The site considered here, on a nuclear transport factor 2 family protein from Actinomycetes, posed a problem of mixed chemistry. Aromatic and aliphatic side chains lay among arginines, a lysine and acidic residues, so a binder had to cover nonpolar surface without stranding charges away from water or a partner.

The target sequence was: MTTLVHRFLTAHNGRDLEAVLDCFTDDVDYRDLFFGDFHGRDALRAMFERTFVESAEHYWTVTRAVATPDAIVAEWEFDYTVADSVPSGGGTRLLLPGVSWLELRGGRCFRYREFFDRAATLHAQGIAPAKVAAIVARRSTVRILQPESAMLPS

The starting design, a 65-residue minibinder, was: MSKYTEYLAKFFSDEQLNHPEKYADEPANGMFAAVVDDPEFMKKYAAAKSKEEKAELLVKELYGV

Co-folded model of the target and the binder:
């Protein structure tokens, strides 16, 4: 039941781009908290190439998973070293715990979501504090609900 | 220019690099979100003549280098 998520992470650890993409449908909807939303394998190829450029070494491991026929929820750890060419943070080794939700169709993932502390990770990778704040403020996953008087259209 | 910057110049489309303000609210474009509300940076950015120069400016600004 959880074979797909183990196959995906193993392929990613091996930097085997075709094996990674084979875990997904042609029309996949993939949300990466760092890089954003990707639709289809071509866009997803570019995203994984970027991930491979940004890390020197990485070990992405499922720590716990539960599954139905239609979905996998997996806790994982991403143990990686920021690539030396990345300014400020190059060479930093990070342990990033997270959770992924994979929705399945025909034994492949058609919808991918992930959850982890994005701001802490951006900061640890060497992104300047003011720029972390700007990213979080503009692209927040948390909606700031307005008082009723402030909810009028601007 | 670093290999990271060269990669990012290729990763972003011409449309994204030329019009970062249109894409700053999309998750894929976190570098744009970091900078598009800074008018002094955006003036310098608009004067850059190539994708590679634009990518270099983004990387330097993002990492404070």
């Amino acid at each position: 039941m959880t074979t797909l998520v183990h196959r995906f992470l193993t392929a990613h650890n091996g930097r085997d781009l075709e094996a990674v993409l084979d875990c997904f449908t042609d029309d996949v909807d993939y949300r990466d908290l760092f890089f954003g939303d990707f639709h289809g394998r071509d866009a997803l190829r570019a995203m994984f190439e970027r991930t491979f450029v940004e890390s020197a070494e990485h070990y992405w491991t499922v720590t716990r998973a539960v599954a139905t026929p239609d979905a996998i929820v997996a806790e994982w750890e991403f143990d990686y070293t920021v690539a030396d060419s990345v300014p400020s943070g190059g060479g930093t080794r990070l342990l990033l715990p997270g959770v992924s939700w994979l929705e399945l169709r025909g034994g492949r993932c058609f919808r991918y979501r992930e959850f982890f502390d994005r701001a802490a990770t951006l900061h640890a990778q060497g992104i300047a504090p003011a720029k972390v704040a700007a990213i979080v403020a503009r692209r927040s996953t948390v909606r700031i609900l307005q008082p009723e008087s402030a909810m009028l259209p601007s | 220019m670093s290999k990271y910057t060269e990669y990012l110049a290729k990763f972003f489309s011409d449309e994204q690099l030329n019009h970062p303000e249109k894409y700053a609210d999309e998750p894929a474009n976190g570098m744009f979100a970091a900078v598009v509300d800074d008018p002094e940076f955006m003036k310098k950015y608009a004067a850059a003549k190539s994708k590679e120069e634009k990518a270099e400016l983004l990387v330097k600004e993002l990492y404070g280098v």

Every structure below was predicted, and every verdict on binding was inferred from those structures, with nothing measured. Each mutant carried one replacement in the binder and was compared with the working design, meaning the best variant up to that point. Only replacements that improved on it were carried forward.

Tyr7Ala removed a ring from the binder's first helix that had rested against target Arg50 and Val53 and hydrogen-bonded to the Arg50 backbone. I'd call it neutral for predicted binding. The alanine still reached Val53, while binder Tyr4 exchanged its hydrogen bond to target Glu54 for a backbone one with target Ser85. The ring apparently contributed less than its contacts suggested.

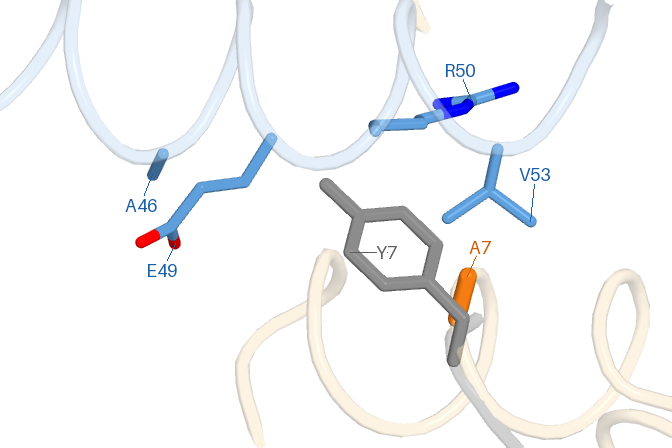
Tyr7Ala, with the old side chain in gray, the new one in orange, and target Ala46, Glu49, Arg50 and Val53 in blue. Only one of the repeated predictions is pictured each time, with dashes for its possible hydrogen bonds; the text counts only contacts that most of the models share.

Leu62Ala shortened a residue in the binder's fifth helix that had leaned on target Ile127 and shared a backbone hydrogen bond with target Ala128. Per the model, it probably left recognition of the target intact. The alanine only grazed target Ile127 and Lys131, and the hydrogen bond disappeared, suggesting that neither leucine interaction was essential.

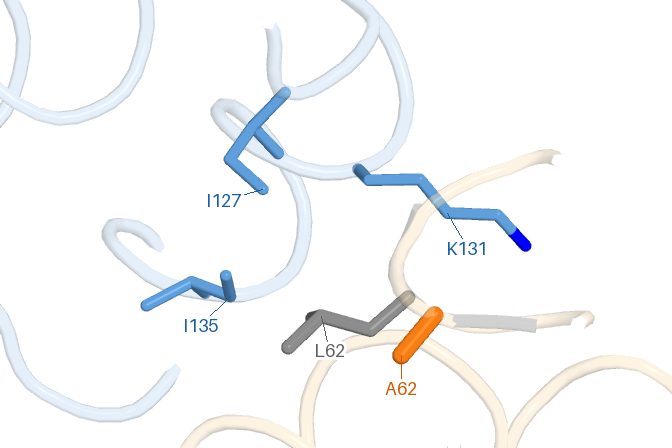
Leu62Ala beside target Ile127, Lys131 and Ile135.

Tyr7Lys put a flexible, positive side chain in place of the ring that lay against target Arg50 and Val53. Introducing it was predicted to leave binding intact. The lysine found no lasting partner, and binder Tyr4 lost touch with target Glu54. As with alanine, the simplest reading was that little depended on this ring.

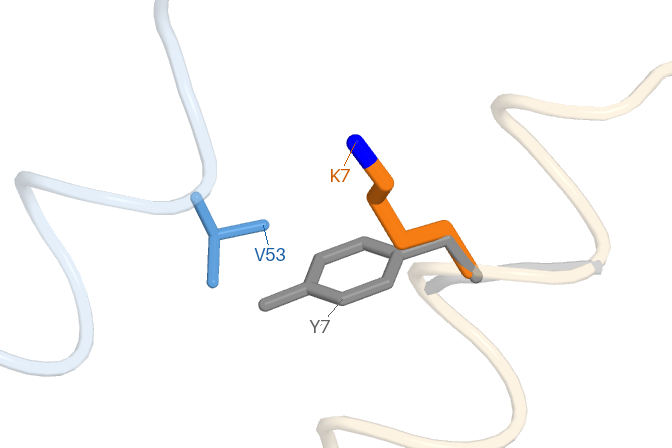
Tyr7Lys near target Val53, with the old binder laid onto the new pose.

Ala28Thr added a small, branched, polar side chain at a binder loop position that had met the target through a backbone hydrogen bond with Phe35. I'd call this one neutral for modelled binding. Threonine kept that bond, touched target Phe38 and added a backbone hydrogen bond with target Arg50. Perhaps the cost of partly burying its hydroxyl offset those gains.

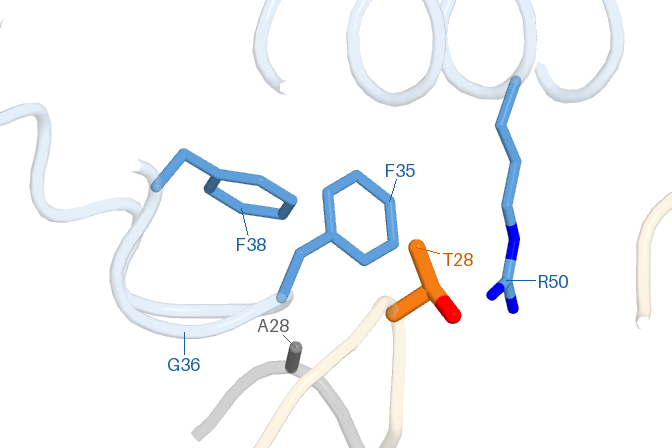
Ala28Thr among target Phe35, Gly36, Phe38 and Arg50.

Ala28Leu placed a longer, wholly nonpolar side chain at the same position, where alanine had offered just its backbone bond to target Phe35. Per the model, it probably enhanced recognition by a large margin, and this mutant became the working design. Leucine kept the bond, nestled among target Phe35, Phe38, Ala46, Met47 and Arg50, and made a backbone hydrogen bond with Arg50. Threonine had made the same hydrogen bonds without benefit, so the likely source of the gain was leucine's reach into a largely hydrophobic pocket between strand and helix.

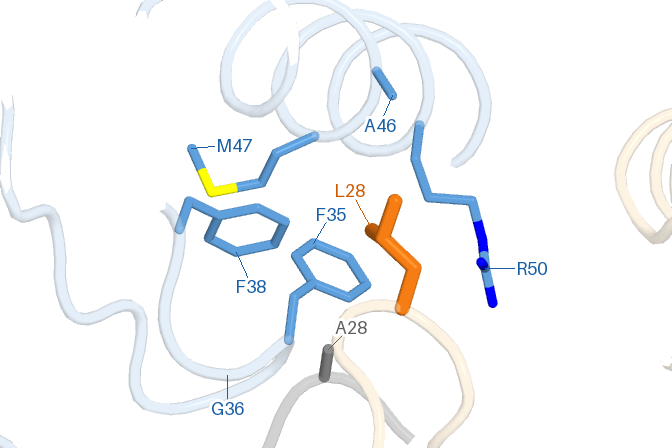
Ala28Leu among target Phe35, Gly36, Phe38, Ala46, Met47 and Arg50.

Asp38Trp exchanged a binder loop carboxylate, salt-bridged to target Lys131, for a bulky indole. Introducing it lowered predicted binding, and it was set aside. Tryptophan did not settle against the target. Far along the chain, binder Tyr4 lost target Glu54 and Ser85, while binder Tyr7 picked up target Ser85, Val86 and Pro87. The contacts could not show whether lost charge, exposed bulk or a shifted pose was responsible.

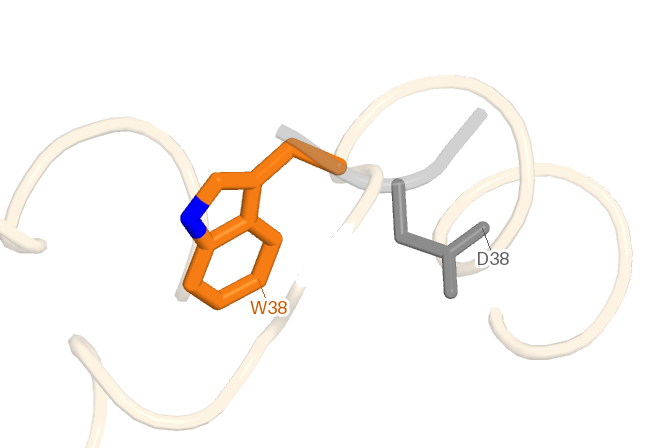
Asp38Trp, with the old binder laid onto the new pose and no target residue close enough to draw.

Pro27Gln replaced the binder loop proline that had rested on target Phe38. On the prediction, I'd call it a loser for binding. Glutamine still touched Phe38 and even hydrogen-bonded to the backbone of target Asp37, but binder Leu28 no longer pressed against target Arg50, nor binder Tyr63 against target Ser88. Proline restricts the backbone, and it may have held the loop in a shape that seated the neighbouring leucine.

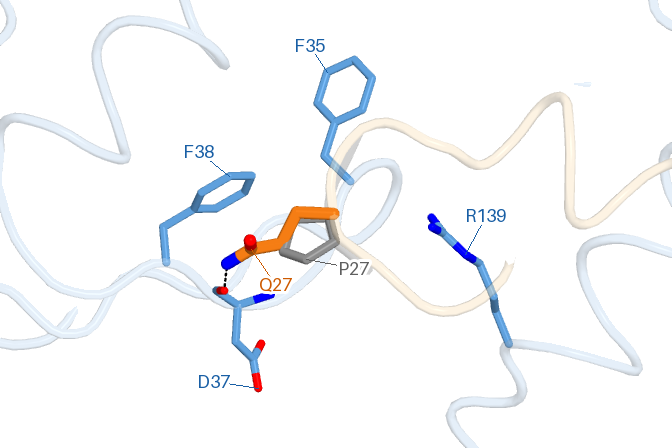
Pro27Gln beside target Phe35, Asp37, Phe38 and Arg139.

Asp37His put a mostly uncharged ring where the binder's aspartate had formed a salt bridge with target Arg138. Per the model, recognition probably stayed intact. Histidine merely brushed target Ala134, and the bridge from binder Asp38 to target Lys131 also vanished. Exposed ion pairs often earn little because water competes for both partners. This result also made the lost Lys131 bridge a poor sole explanation for Asp38Trp.

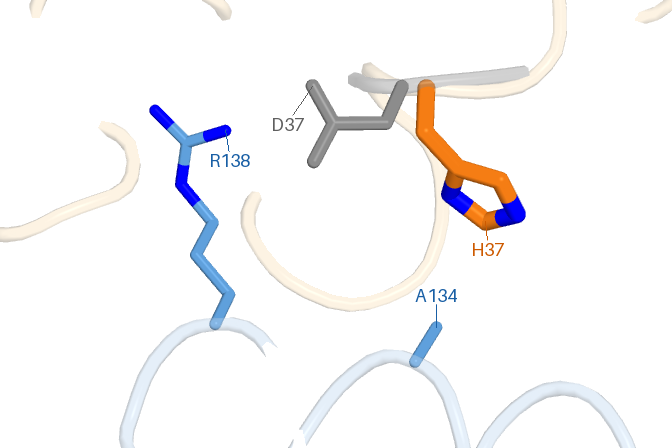
Asp37His near target Ala134 and Arg138.

Gly30Ile added a branched hydrocarbon in the binder's third helix, where glycine had only skimmed target Ile135 and Arg139. Introducing it raised predicted binding, and it joined Leu28 in the working design. Isoleucine lay against target Phe35, Ile135 and Arg139. Binder Pro27 also gained contacts with Phe35 and Arg139, although binder Leu28 lost its backbone bond to Phe35. Covering more nonpolar surface probably helped, and replacing a flexible glycine may have steadied the helix.

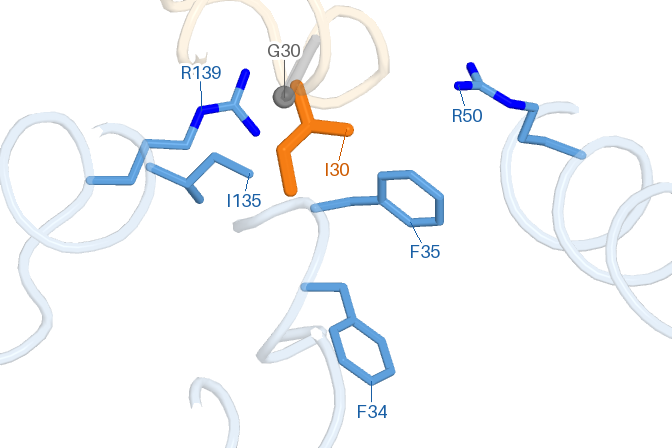
Gly30Ile among target Phe34, Phe35, Arg50, Ile135 and Arg139.

Tyr4Lys replaced a ring in the binder's first helix that had hydrogen-bonded to target Glu54 and lain along it and target Ser85 and Val86. I'd call the replacement neutral for computed binding. Lysine made no persistent contact, but binder Tyr7 left target Arg50 and Val53 for target Ser85, Val86 and Pro87. One tyrosine may have partly stood in for the other.

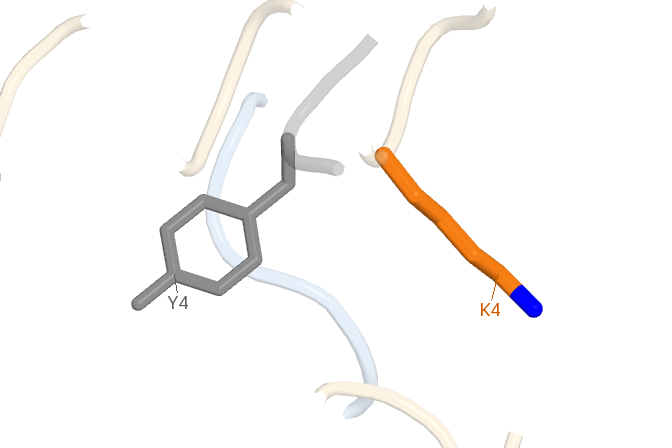
Tyr4Lys, with the old binder laid onto the new pose and no target residue near enough to show.

Ile30Tyr substituted an aromatic ring for the binder side chain touching target Phe35, Ile135 and Arg139. Per the model, it probably left recognition unchanged, so isoleucine stayed. Tyrosine touched the same residues, and binder Leu28 regained its backbone bond to Phe35 while binder Pro27 lost its recent gains. The position seemed to favor a substantial side chain without demanding one shape.

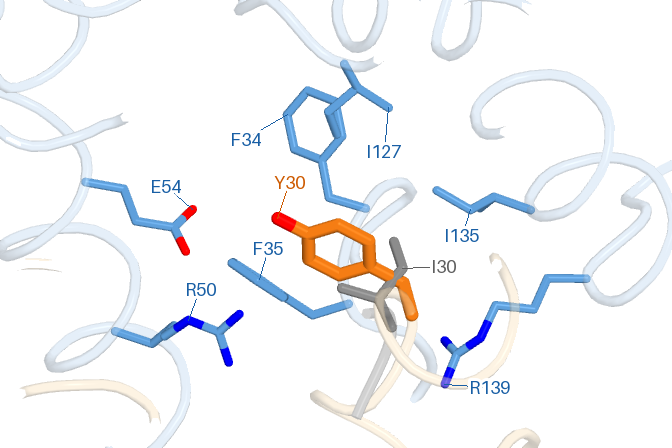
Ile30Tyr among target Phe34, Phe35, Arg50, Glu54, Ile127, Ile135 and Arg139.

Leu8Thr put a smaller, polar residue in the binder's first helix, where leucine had only glancing contact with target Arg50. Introducing it left expected binding intact. Threonine did not engage the target, and some contacts elsewhere slipped, including that of binder Ile30 with target Arg139. The leucine probably supplied little direct grip.

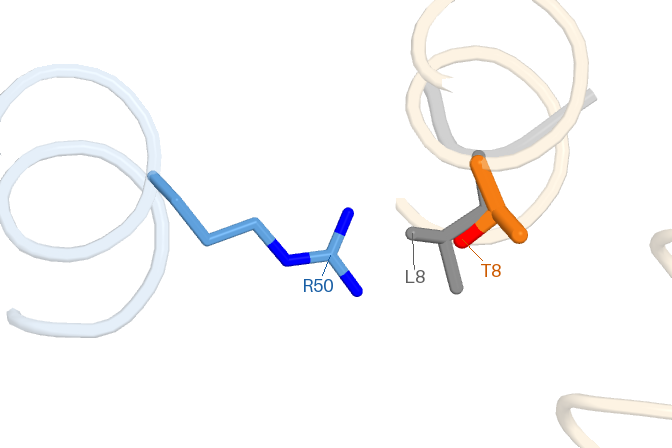
Leu8Thr near target Arg50.

Leu8Phe replaced the same leucine, at the fringe of target Arg50, with a larger, rigid ring. I'd call it a loser for predicted binding. Phenylalanine found no stable partner on the target, and its neighbours rearranged: binder Tyr7 took over the hydrogen bond to target Glu54 from binder Tyr4 and ceded target Val53 to binder Phe11. Since threonine had been tolerated, extra bulk may have disturbed how this helix sat.

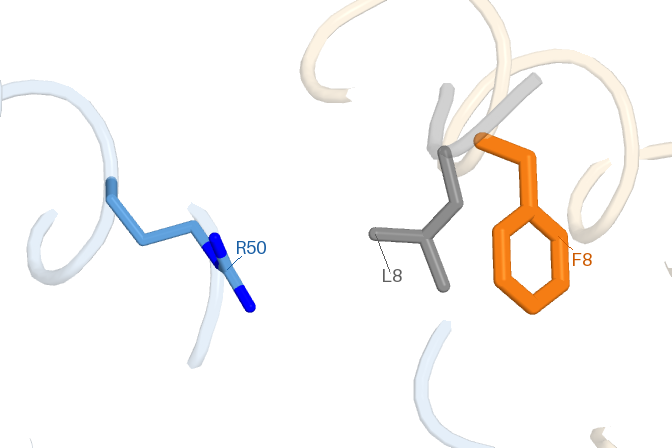
Leu8Phe near target Arg50.

Asp37Glu lengthened by one methylene the binder side chain that paired with target Arg138. Per the model, this probably preserved recognition without improving it. Glutamate kept the salt bridge, and binder Ala34 regained contact with target Lys131. A flexible arginine could presumably accommodate either length.

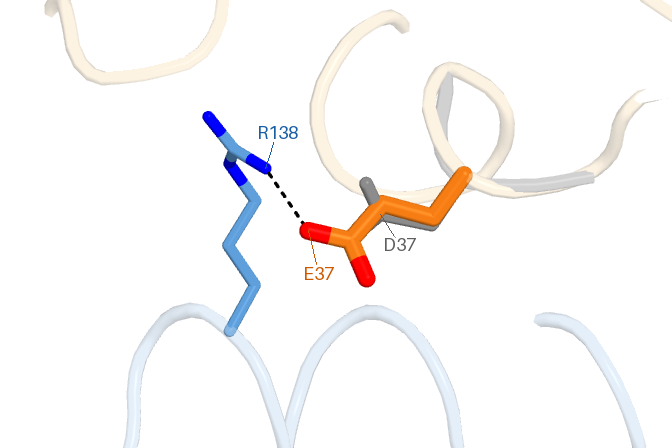
Asp37Glu beside target Arg138.

Asp37Phe replaced that same partner of target Arg138 with an uncharged aromatic ring. Introducing it was predicted to leave binding much as it was. The ring lay against Arg138, and binder Asp38 again lost its bridge to target Lys131. With histidine, glutamate and phenylalanine all tolerated, binder position 37 appeared not to need a charge.

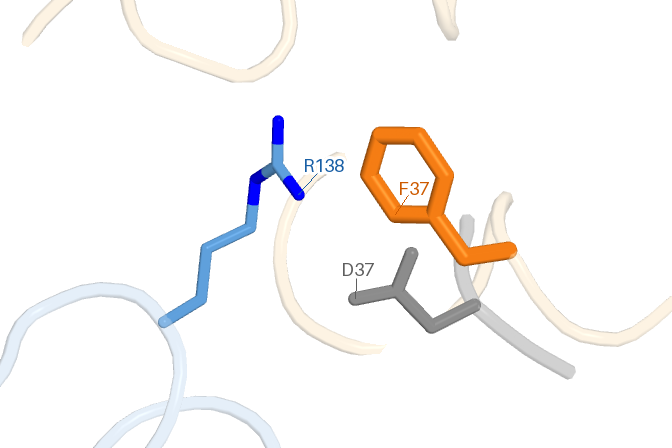
Asp37Phe beside target Arg138.

Tyr4Ala cut back to a methyl group the binder side chain that had met target Glu54, Ser85 and Val86. I'd call it neutral for modelled binding. Alanine had no lasting hold on the target, and this time binder Tyr7 did not move over to the vacated surface. Taken with the lysine mutant, this suggested that Tyr4 was dispensable even without a stand-in.

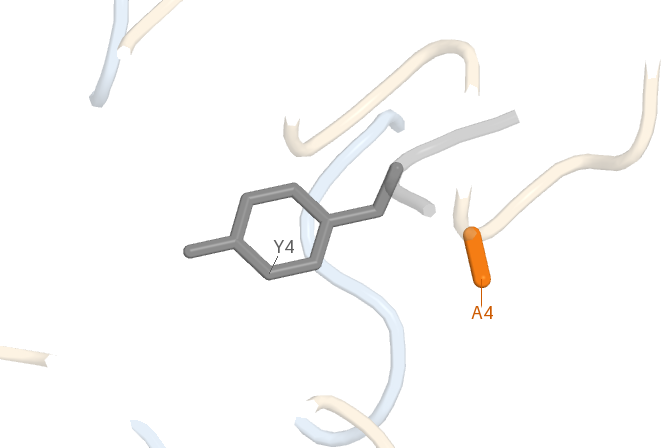
Tyr4Ala, with the old binder laid onto the new pose and no target residue within drawing range.

Met31Glu brought a negative charge into the binder's third helix, where methionine had lightly brushed target Arg50. Per the model, it probably enhanced recognition, and it entered the working design. Glutamate formed a salt bridge with Arg50, despite lying near the like charge of target Glu54. Binder Leu28 recovered its backbone bond to target Phe35, while binder Ile30 lost target Ile135. The attraction apparently outweighed the repulsion, and this ion pair may have counted because Arg50 also bordered the leucine's pocket.

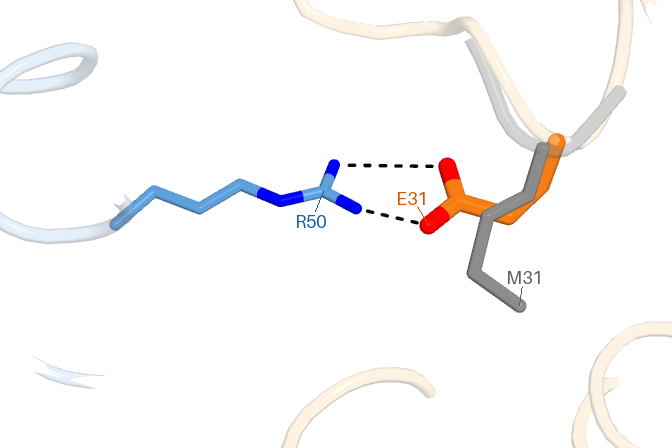
Met31Glu beside target Arg50.

Leu62Val put a shorter, beta-branched side chain at a binder position whose contact was by then its backbone hydrogen bond with target Ala128. Introducing it left predicted binding intact, and leucine was retained. Valine kept the bond and touched target Ile127, while binder Tyr63 lost target Ser88. In agreement with the alanine mutant, a smaller side chain here seemed to cost little.

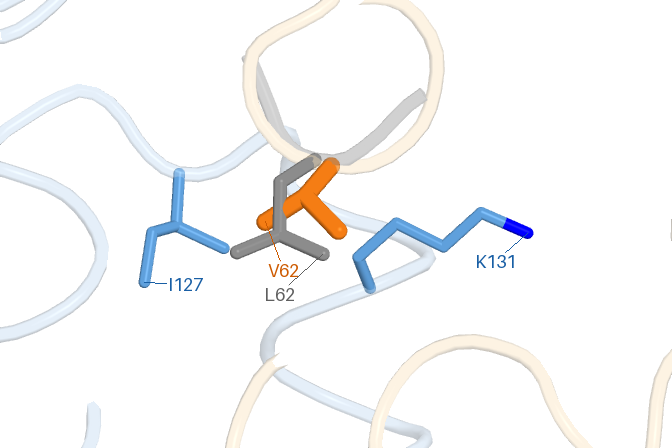
Leu62Val near target Ile127 and Lys131.

The best design overall combined Ala28Leu, Gly30Ile and Met31Glu. It was predicted to bind far better than the starting design, and its interface was modelled with confidence.

Its sequence was: MSKYTEYLAKFFSDEQLNHPEKYADEPLNIEFAAVVDDPEFMKKYAAAKSKEEKAELLVKELYGV

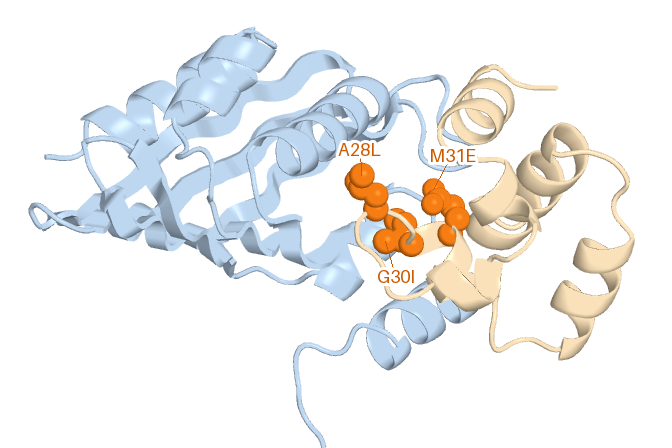
The whole final complex, with the target in pale blue, the binder in pale orange, and the side chains that differ from the start as orange spheres.

For this target, the predictions favored attention to the binder's stretch from 27 to 31. The largest gain came from leucine at 28, nonpolar and long enough to reach target Phe35, Phe38, Ala46 and Met47, where alanine and threonine fell short. Beside it, they favored proline at 27, a substantial side chain such as isoleucine or tyrosine at 30 against target Phe35, and glutamate at 31 facing target Arg50.

Binder positions 4, 7, 37 and 62 tolerated every replacement tried, one at a time, so a visible contact was weak evidence of importance. Binder Tyr63 spanned the target loops around Pro87 and Ile127, and binder Asp25 and Glu61 paired with target Arg138 and Lys131 respectively, but their contributions went untested. The predictions argued against glutamine in place of binder Pro27, and against phenylalanine at 8 or tryptophan at 38, where the rings found nothing on the target to hold. Added bulk was favored only where the target offered nonpolar surface to receive it.